A nanobody against a FeoA-like domain from Magnetospirillum

The nanobody covers a mostly β-stranded surface on the ferrous iron transporter FeoA-like domain-containing protein from Magnetospirillum, where exposed valines and leucines lie between arginines and an acidic loop. All structures, and all changes in binding, are predictions of a computational model rather than measurements.

Target sequence: MTSLTPDLIQSRRSNQTVRAMPLAQAKIGNVLRVVALRGGGKEIEELAAAGFTPGRLCVVLSLLPGGATLIGLDERRLAIGSNVAAEIWVRLVAG

Starting nanobody: EVQLVESGGGVVQPGGSLRLSCVASRIISNLFAMAWYRQTPGNQRDWLATIVGSFIKNYADSVKGRFTVSRDNAKNTVYLQMNSLRPEDTALYYCRDLLREYWGQGTLVTVSS

In silico complex, binder last:
Amino acid sequence: MTSLTPDLIQSRRSNQTVRAMPLAQAKIGNVLRVVALRGGGKEIEELAAAGFTPGRLCVVLSLLPGGATLIGLDERRLAIGSNVAAEIWVRLVAG
Amino acid sequence: EVQLVESGGGVVQPGGSLRLSCVASRIISNLFAMAWYRQTPGNQRDWLATIVGSFIKNYADSVKGRFTVSRDNAKNTVYLQMNSLRPEDTALYYCRDLLREYWGQGTLVTVSS
Repeated sequence: MTSLTPDLIQSRRSNQTVRAMPLAQAKIGNVLRVVALRGGGKEIEELAAAGFTPGRLCVVLSLLPGGATLIGLDERRLAIGSNVAAEIWVRLVAG
Repeated sequence: EVQLVESGGGVVQPGGSLRLSCVASRIISNLFAMAWYRQTPGNQRDWLATIVGSFIKNYADSVKGRFTVSRDNAKNTVYLQMNSLRPEDTALYYCRDLLREYWGQGTLVTVSS
């Protein structure tokens, strides 16, 4: 088993492995990659249909009254309630 | 192959200014999500600034008010304007494509009294 290209890129950045976290824990200005959508509710299904899927890049834009998180996805803005944000797993890319 | 090339580094006195450029190959054409980092010997790369899409710009506290990130899509280039430079800003500066998670080769900035 010898895949050196991904390992070489990883070793140039060896101290930057970032664990996934719930979107609910992200801070304003974080640029995140979507890792998983863990829930199965209607809200999760609607987000996935809108393109909020694993591998996508998003940005935390603000925290809204009532606990929702406003995110940027491409050039769109999506408001995600706190309970749904707890079921979405992301990793920090920048910020 | 994706290539990001930083330029504009050099030697400057404290209080001075520099503008760094990050030119991307035509393969990366949109530069939708880009960031600047810097690195001193023996340390990890520190995030400085992010530009995403048309209007999103965010900065590390250490550079807010002094550094400005911008993009010129016609030139396939991202810039970092650095003002009020300090000796602690001495570092190798990198740009990064956040969608593809690729790094440039770096450009050296030395701020010396």

Numbering runs sequentially along each chain, without an antibody scheme. In the binder's CDR3, Leu98 lies against target Val31, Val93 and Ala94, while Glu101 forms salt bridges with target Arg33 and Arg91. Ile56 of CDR2 covers target Val59 and Leu61, and Phe32 of CDR1 meets the target's Asp74–Glu75 loop. Each candidate carries one binder mutation and is compared with the parent sequence, the best design up to that point.

Phe55→Asp, in CDR2, improves predicted binding and becomes the parent sequence. Neither side chain holds a steady contact here. Nearby, binder Asn58 gains target Gly29, while Val52 loses target Val59 and Ser54 loses hydrogen bonding to target Glu75. These exchanges do not explain the gain, though a polar residue may suit an exposed position better than an unused aromatic ring.

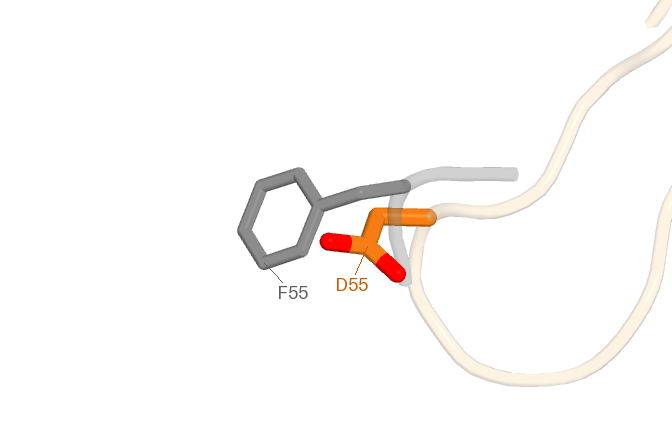
Phe55→Asp, with the old side chain gray and the new one orange; target residues, blue in close-ups, are too distant to be drawn here. Dashes in these pictures mark polar contacts in a single prediction; the text goes by what most predictions agree on, which may be fewer bonds.

With Phe32→Leu in CDR1, the modelled interaction gets much weaker. The phenylalanine rests against target Asp74, whereas the leucine meets Val59, Leu61 and Gly72 in a different binding pose. The broad ring may help register the nanobody against the acidic loop.

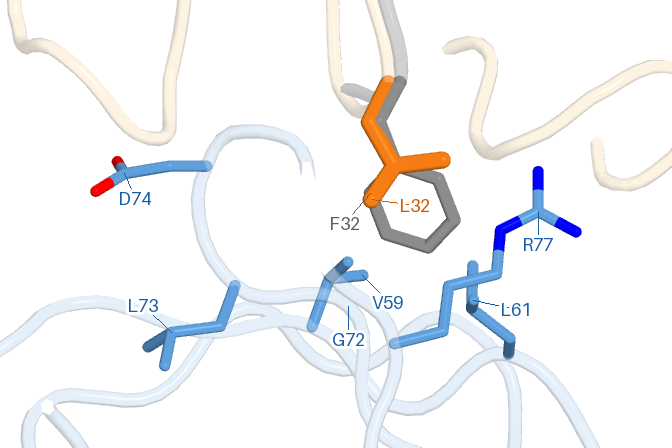
Phe32→Leu, with the old binder laid onto the new pose, near target Val59, Leu61, Gly72 and Asp74.

Leu99→Glu, in CDR3, sharply reduces predicted binding. The backbone hydrogen bond to target Arg33 survives, but the side chain leaves target Leu57. The pose shifts, and binder Glu101 loses target Arg91 and Val93. A negative charge is probably unwelcome beside the nonpolar Leu57, even with an arginine nearby.

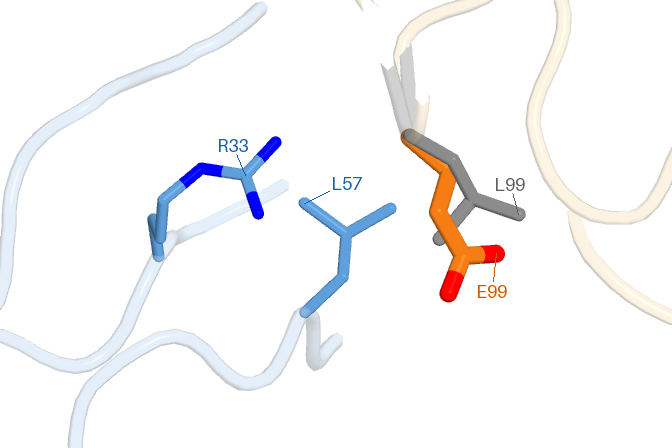
Leu99→Glu beside target Arg33 and Leu57.

Leu99→Gln makes the nanobody more likely to bind, by the model, and joins Asp55 in the parent sequence. Glutamine keeps both the backbone bond to target Arg33 and the contact with Leu57, and binder Ser54 regains its hydrogen bond to target Glu75. Since glutamine is shaped like glutamate, the contrast suggests that this site accepts polarity but not negative charge. Its advantage over leucine is less clear.

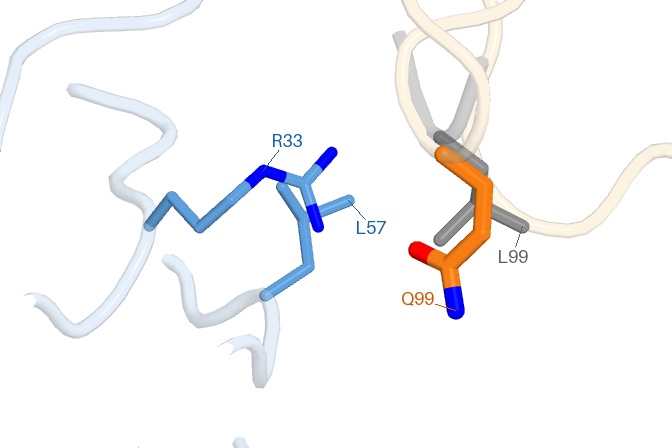
Leu99→Gln beside target Arg33 and Leu57.

Ser54→Thr, in CDR2, leaves predicted binding about the same and is not kept. Threonine retains a hydroxyl, yet loses the hydrogen bond to target Glu75 and finds no other steady partner. That bond seems to contribute little.

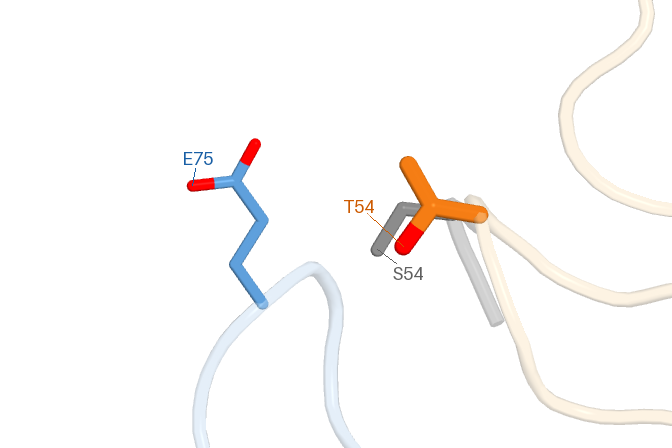
Ser54→Thr near target Glu75.

After Ala33→Ile in CDR1, the nanobody is far less likely to bind, by the model. Alanine only grazes target Leu57, and isoleucine presses against it. The pose shifts, however, parting binder Ser54 from target Glu75 and Ile56 from target Val59. The added bulk appears to wedge CDR2 out of place.

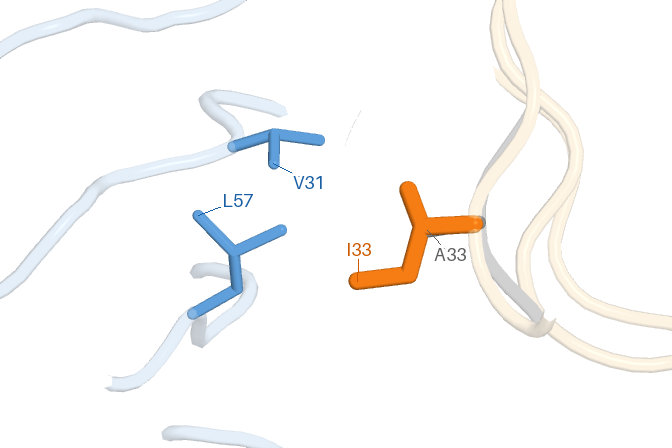
Ala33→Ile beside target Val31 and Leu57.

Predicted binding falls steeply with Leu98→Tyr in CDR3. Leucine nestles among target Val31, Val93 and Ala94 while its backbone bonds to Arg33. With tyrosine the model cannot place the nanobody reliably, so the new contacts are unknown. The long, rigid ring is plausibly too large for this nonpolar site.

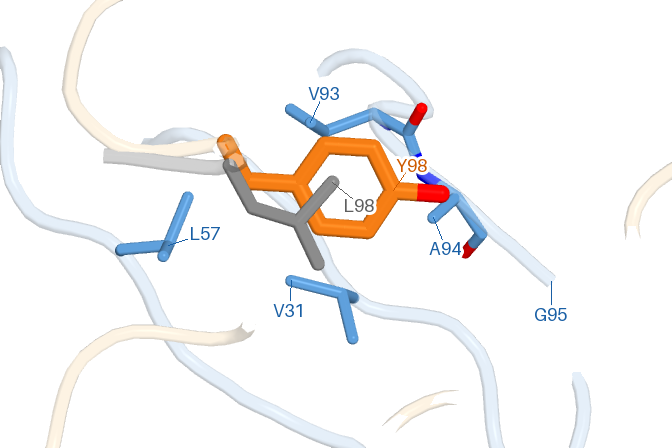
Leu98→Tyr, with the variant laid onto the parent's pose, among target Val31, Leu57, Val93 and Ala94.

Ile56→Trp, in CDR2, makes no appreciable difference to the modelled interaction, and the parent sequence stands. Tryptophan keeps target Val59 and Leu61 and extends to Gly29, while binder Val52 recovers Val59. Binder Asn58 gives up Gly29, though, and Ser54 gives up Glu75. There is apparently room for a large ring, with gains and losses cancelling.

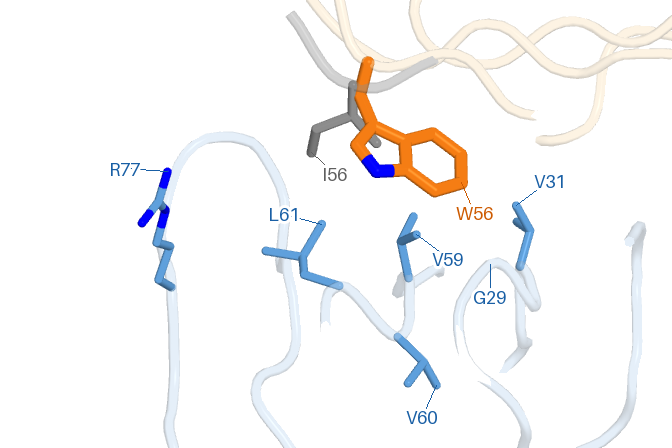
Ile56→Trp over target Gly29, Val59 and Leu61.

For Ser54→His, predicted binding is essentially unchanged, and serine stays. Histidine could donate a hydrogen bond, but makes no lasting contact with target Glu75 or anything else. Again the serine's bond looks dispensable.

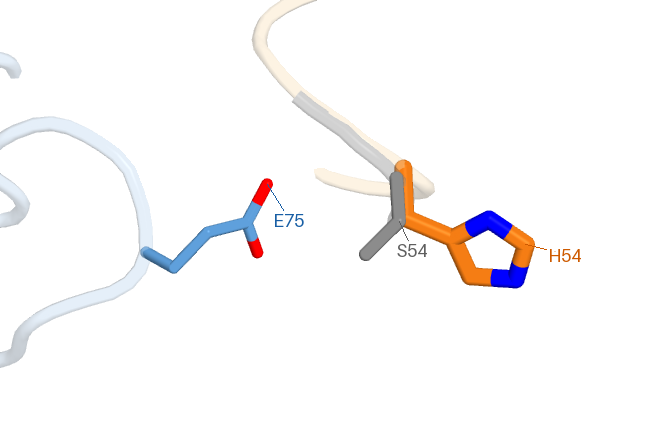
Ser54→His near target Glu75.

Ala33→Val weakens the modelled interaction. Valine reaches target Val31 as well as Leu57, and binder Val52 gains target Val59, but the pose shifts and Ser54 and Ile56 lose the same partners as with isoleucine. The penalty is smaller for the smaller residue, consistent with a gap that has little room beyond a methyl group.

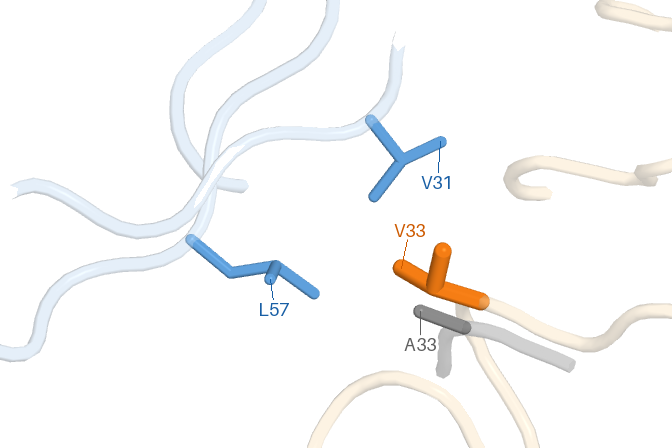
Ala33→Val beside target Val31 and Leu57.

Ile56→Leu reduces predicted binding. Leucine still covers target Val59 and Leu61, but the pose moves and binder Glu101, over in CDR3, loses target Val93. Because leucine is an isomer of isoleucine and the larger tryptophan is tolerated, shape is a likelier cause than volume.

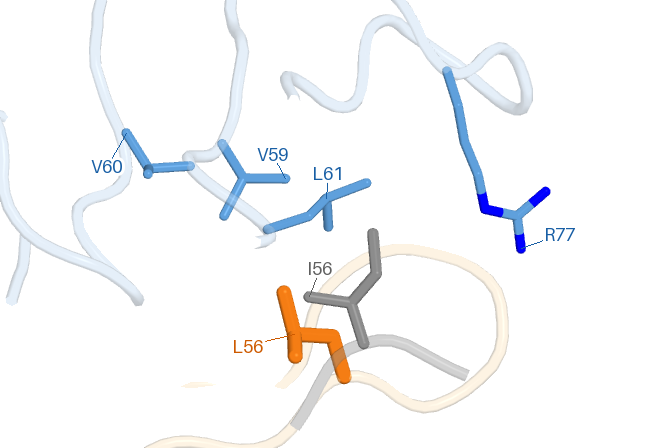
Ile56→Leu over target Val59 and Leu61.

The model rates Gly53→Tyr, in CDR2, as much less likely to bind. Glycine just brushes target Glu75, while tyrosine lies against Leu61 and Gly72 in a shifted pose. Binder Phe32 gains target Leu57 and Val59, and Ala33 gains Val31. In exchange, binder Tyr37 loses its hydrogen bond to the target Val93 backbone, Ser54 loses Glu75 and Ile56 loses Val59. Glycine may supply close approach or a backbone turn that tyrosine cannot.

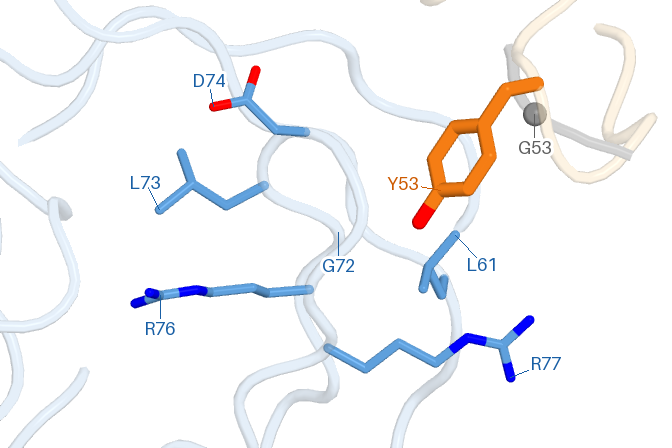
Gly53→Tyr, with the old binder laid onto the new pose, near target Leu61, Gly72 and Asp74.

Ser54→Arg has little effect on predicted binding and is not adopted. The pose shifts and the hydrogen bond to target Glu75 disappears, with no steady salt bridge in its place despite the opposite charges. This position probably lies at the solvent-exposed rim.

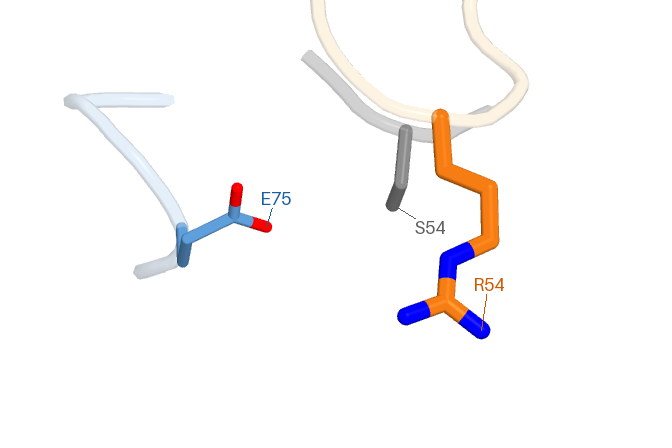
Ser54→Arg near target Glu75.

Val52→Asp, in CDR2, greatly weakens the modelled interaction. Valine only skims target Val31 and Val59 in the parent sequence, yet with aspartate no dependable pose emerges. A carboxylate facing these valines would likely shed water without gaining a partner, so even a light contact can constrain the chemistry.

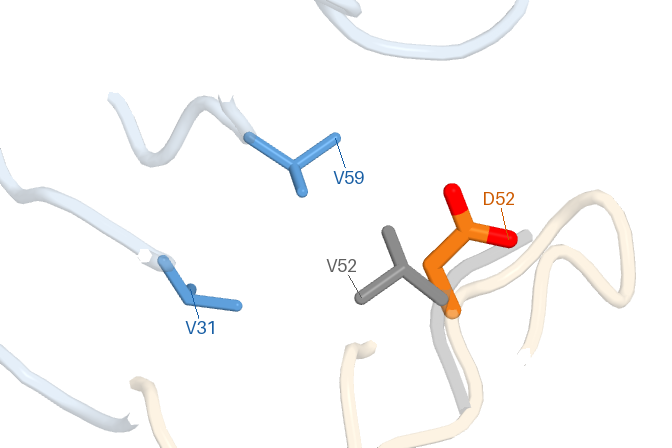
Val52→Asp, with the variant laid onto the parent's pose, near target Val31 and Val59.

With Glu101→Ile in CDR3, predicted binding is strongly reduced. Glutamate bridges target Arg33 and Arg91 and leans on Val93. Isoleucine keeps none of this and is left faintly touching target Ser14 in a shifted pose. The arginine pair appears to need an acidic partner.

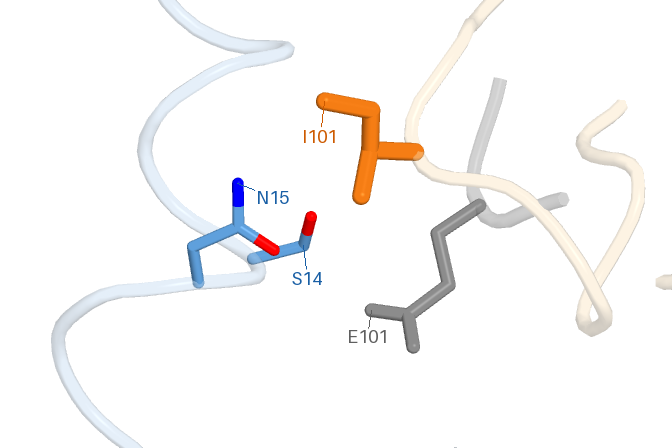
Glu101→Ile, with the old binder laid onto the new pose, near target Ser14 and Asn15.

Asn58→Asp, in CDR2, leaves the nanobody far less likely to bind, by the model. Asparagine lies against target Gly29, whereas the aspartate variant cannot be positioned with any certainty. The side chains are nearly the same size, which points to the new charge or the lost amide donor, though the contacts cannot say which.

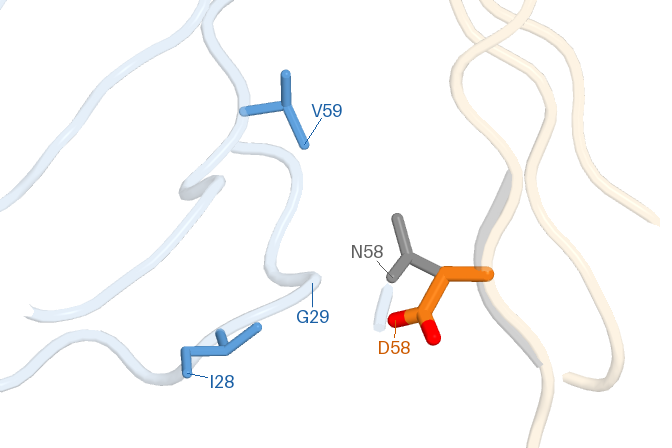
Asn58→Asp, with the variant laid onto the parent's pose, near target Ile28, Gly29 and Val59.

Asp55→Thr leaves the modelled interaction much as it was, so aspartate is retained. In the current parent sequence Asp55 forms a salt bridge with target Arg77, which threonine scarcely reaches. The bridge thus seems optional, and the earlier gain at this position may owe more to removing phenylalanine than to adding charge.

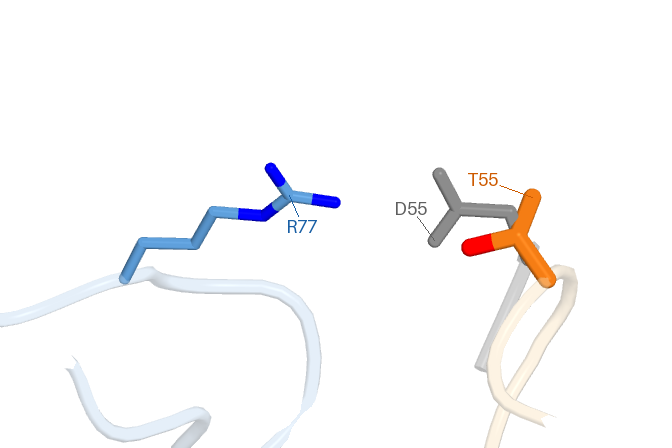
Asp55→Thr near target Arg77.

The best design overall is Phe55→Asp/Leu99→Gln. Its predicted binding is greatly improved over the starting nanobody, and the model is confident in its interface.

Final nanobody: EVQLVESGGGVVQPGGSLRLSCVASRIISNLFAMAWYRQTPGNQRDWLATIVGSDIKNYADSVKGRFTVSRDNAKNTVYLQMNSLRPEDTALYYCRDLQREYWGQGTLVTVSS

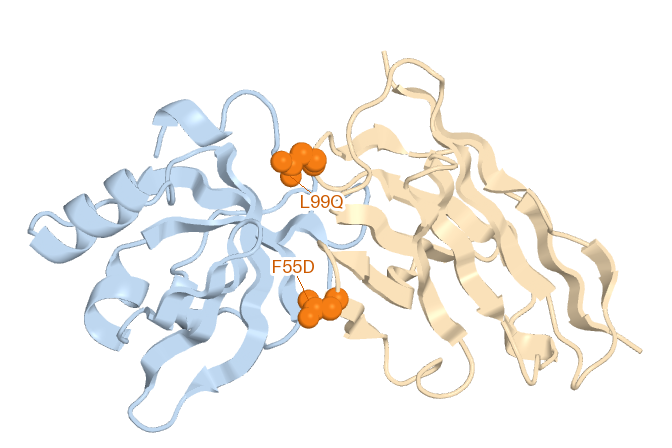
The whole final complex, with the target pale blue, the binder pale orange and the Asp55 and Gln99 side chains as orange spheres.

The predictions favor a binder anchored through CDR3, with leucine at position 98 among target Val31, Val93 and Ala94, glutamate at 101 between target Arg33 and Arg91, and neutral glutamine at 99 beside target Leu57. They also favor binder Phe32 against target Asp74, isoleucine or tryptophan at 56 over target Val59 and Leu61, and Asn58 against target Gly29. Binder Tyr37 and Arg96 bond to the target Val93 backbone, although neither is tested by mutation.

Binder positions 33 and 53 do best as alanine and glycine, and 52 as a nonpolar valine. At the rim, position 54 tolerates varied polar residues, and 55 prefers a small polar one to phenylalanine. The changes to avoid, by the model, are negative charge at 52, 58 or 99, extra bulk at 33, 53 or 98, leucine at 32 or 56, and loss of the acid at 101. On this surface, new hydrophobic contacts do not make up for disturbing the existing fit.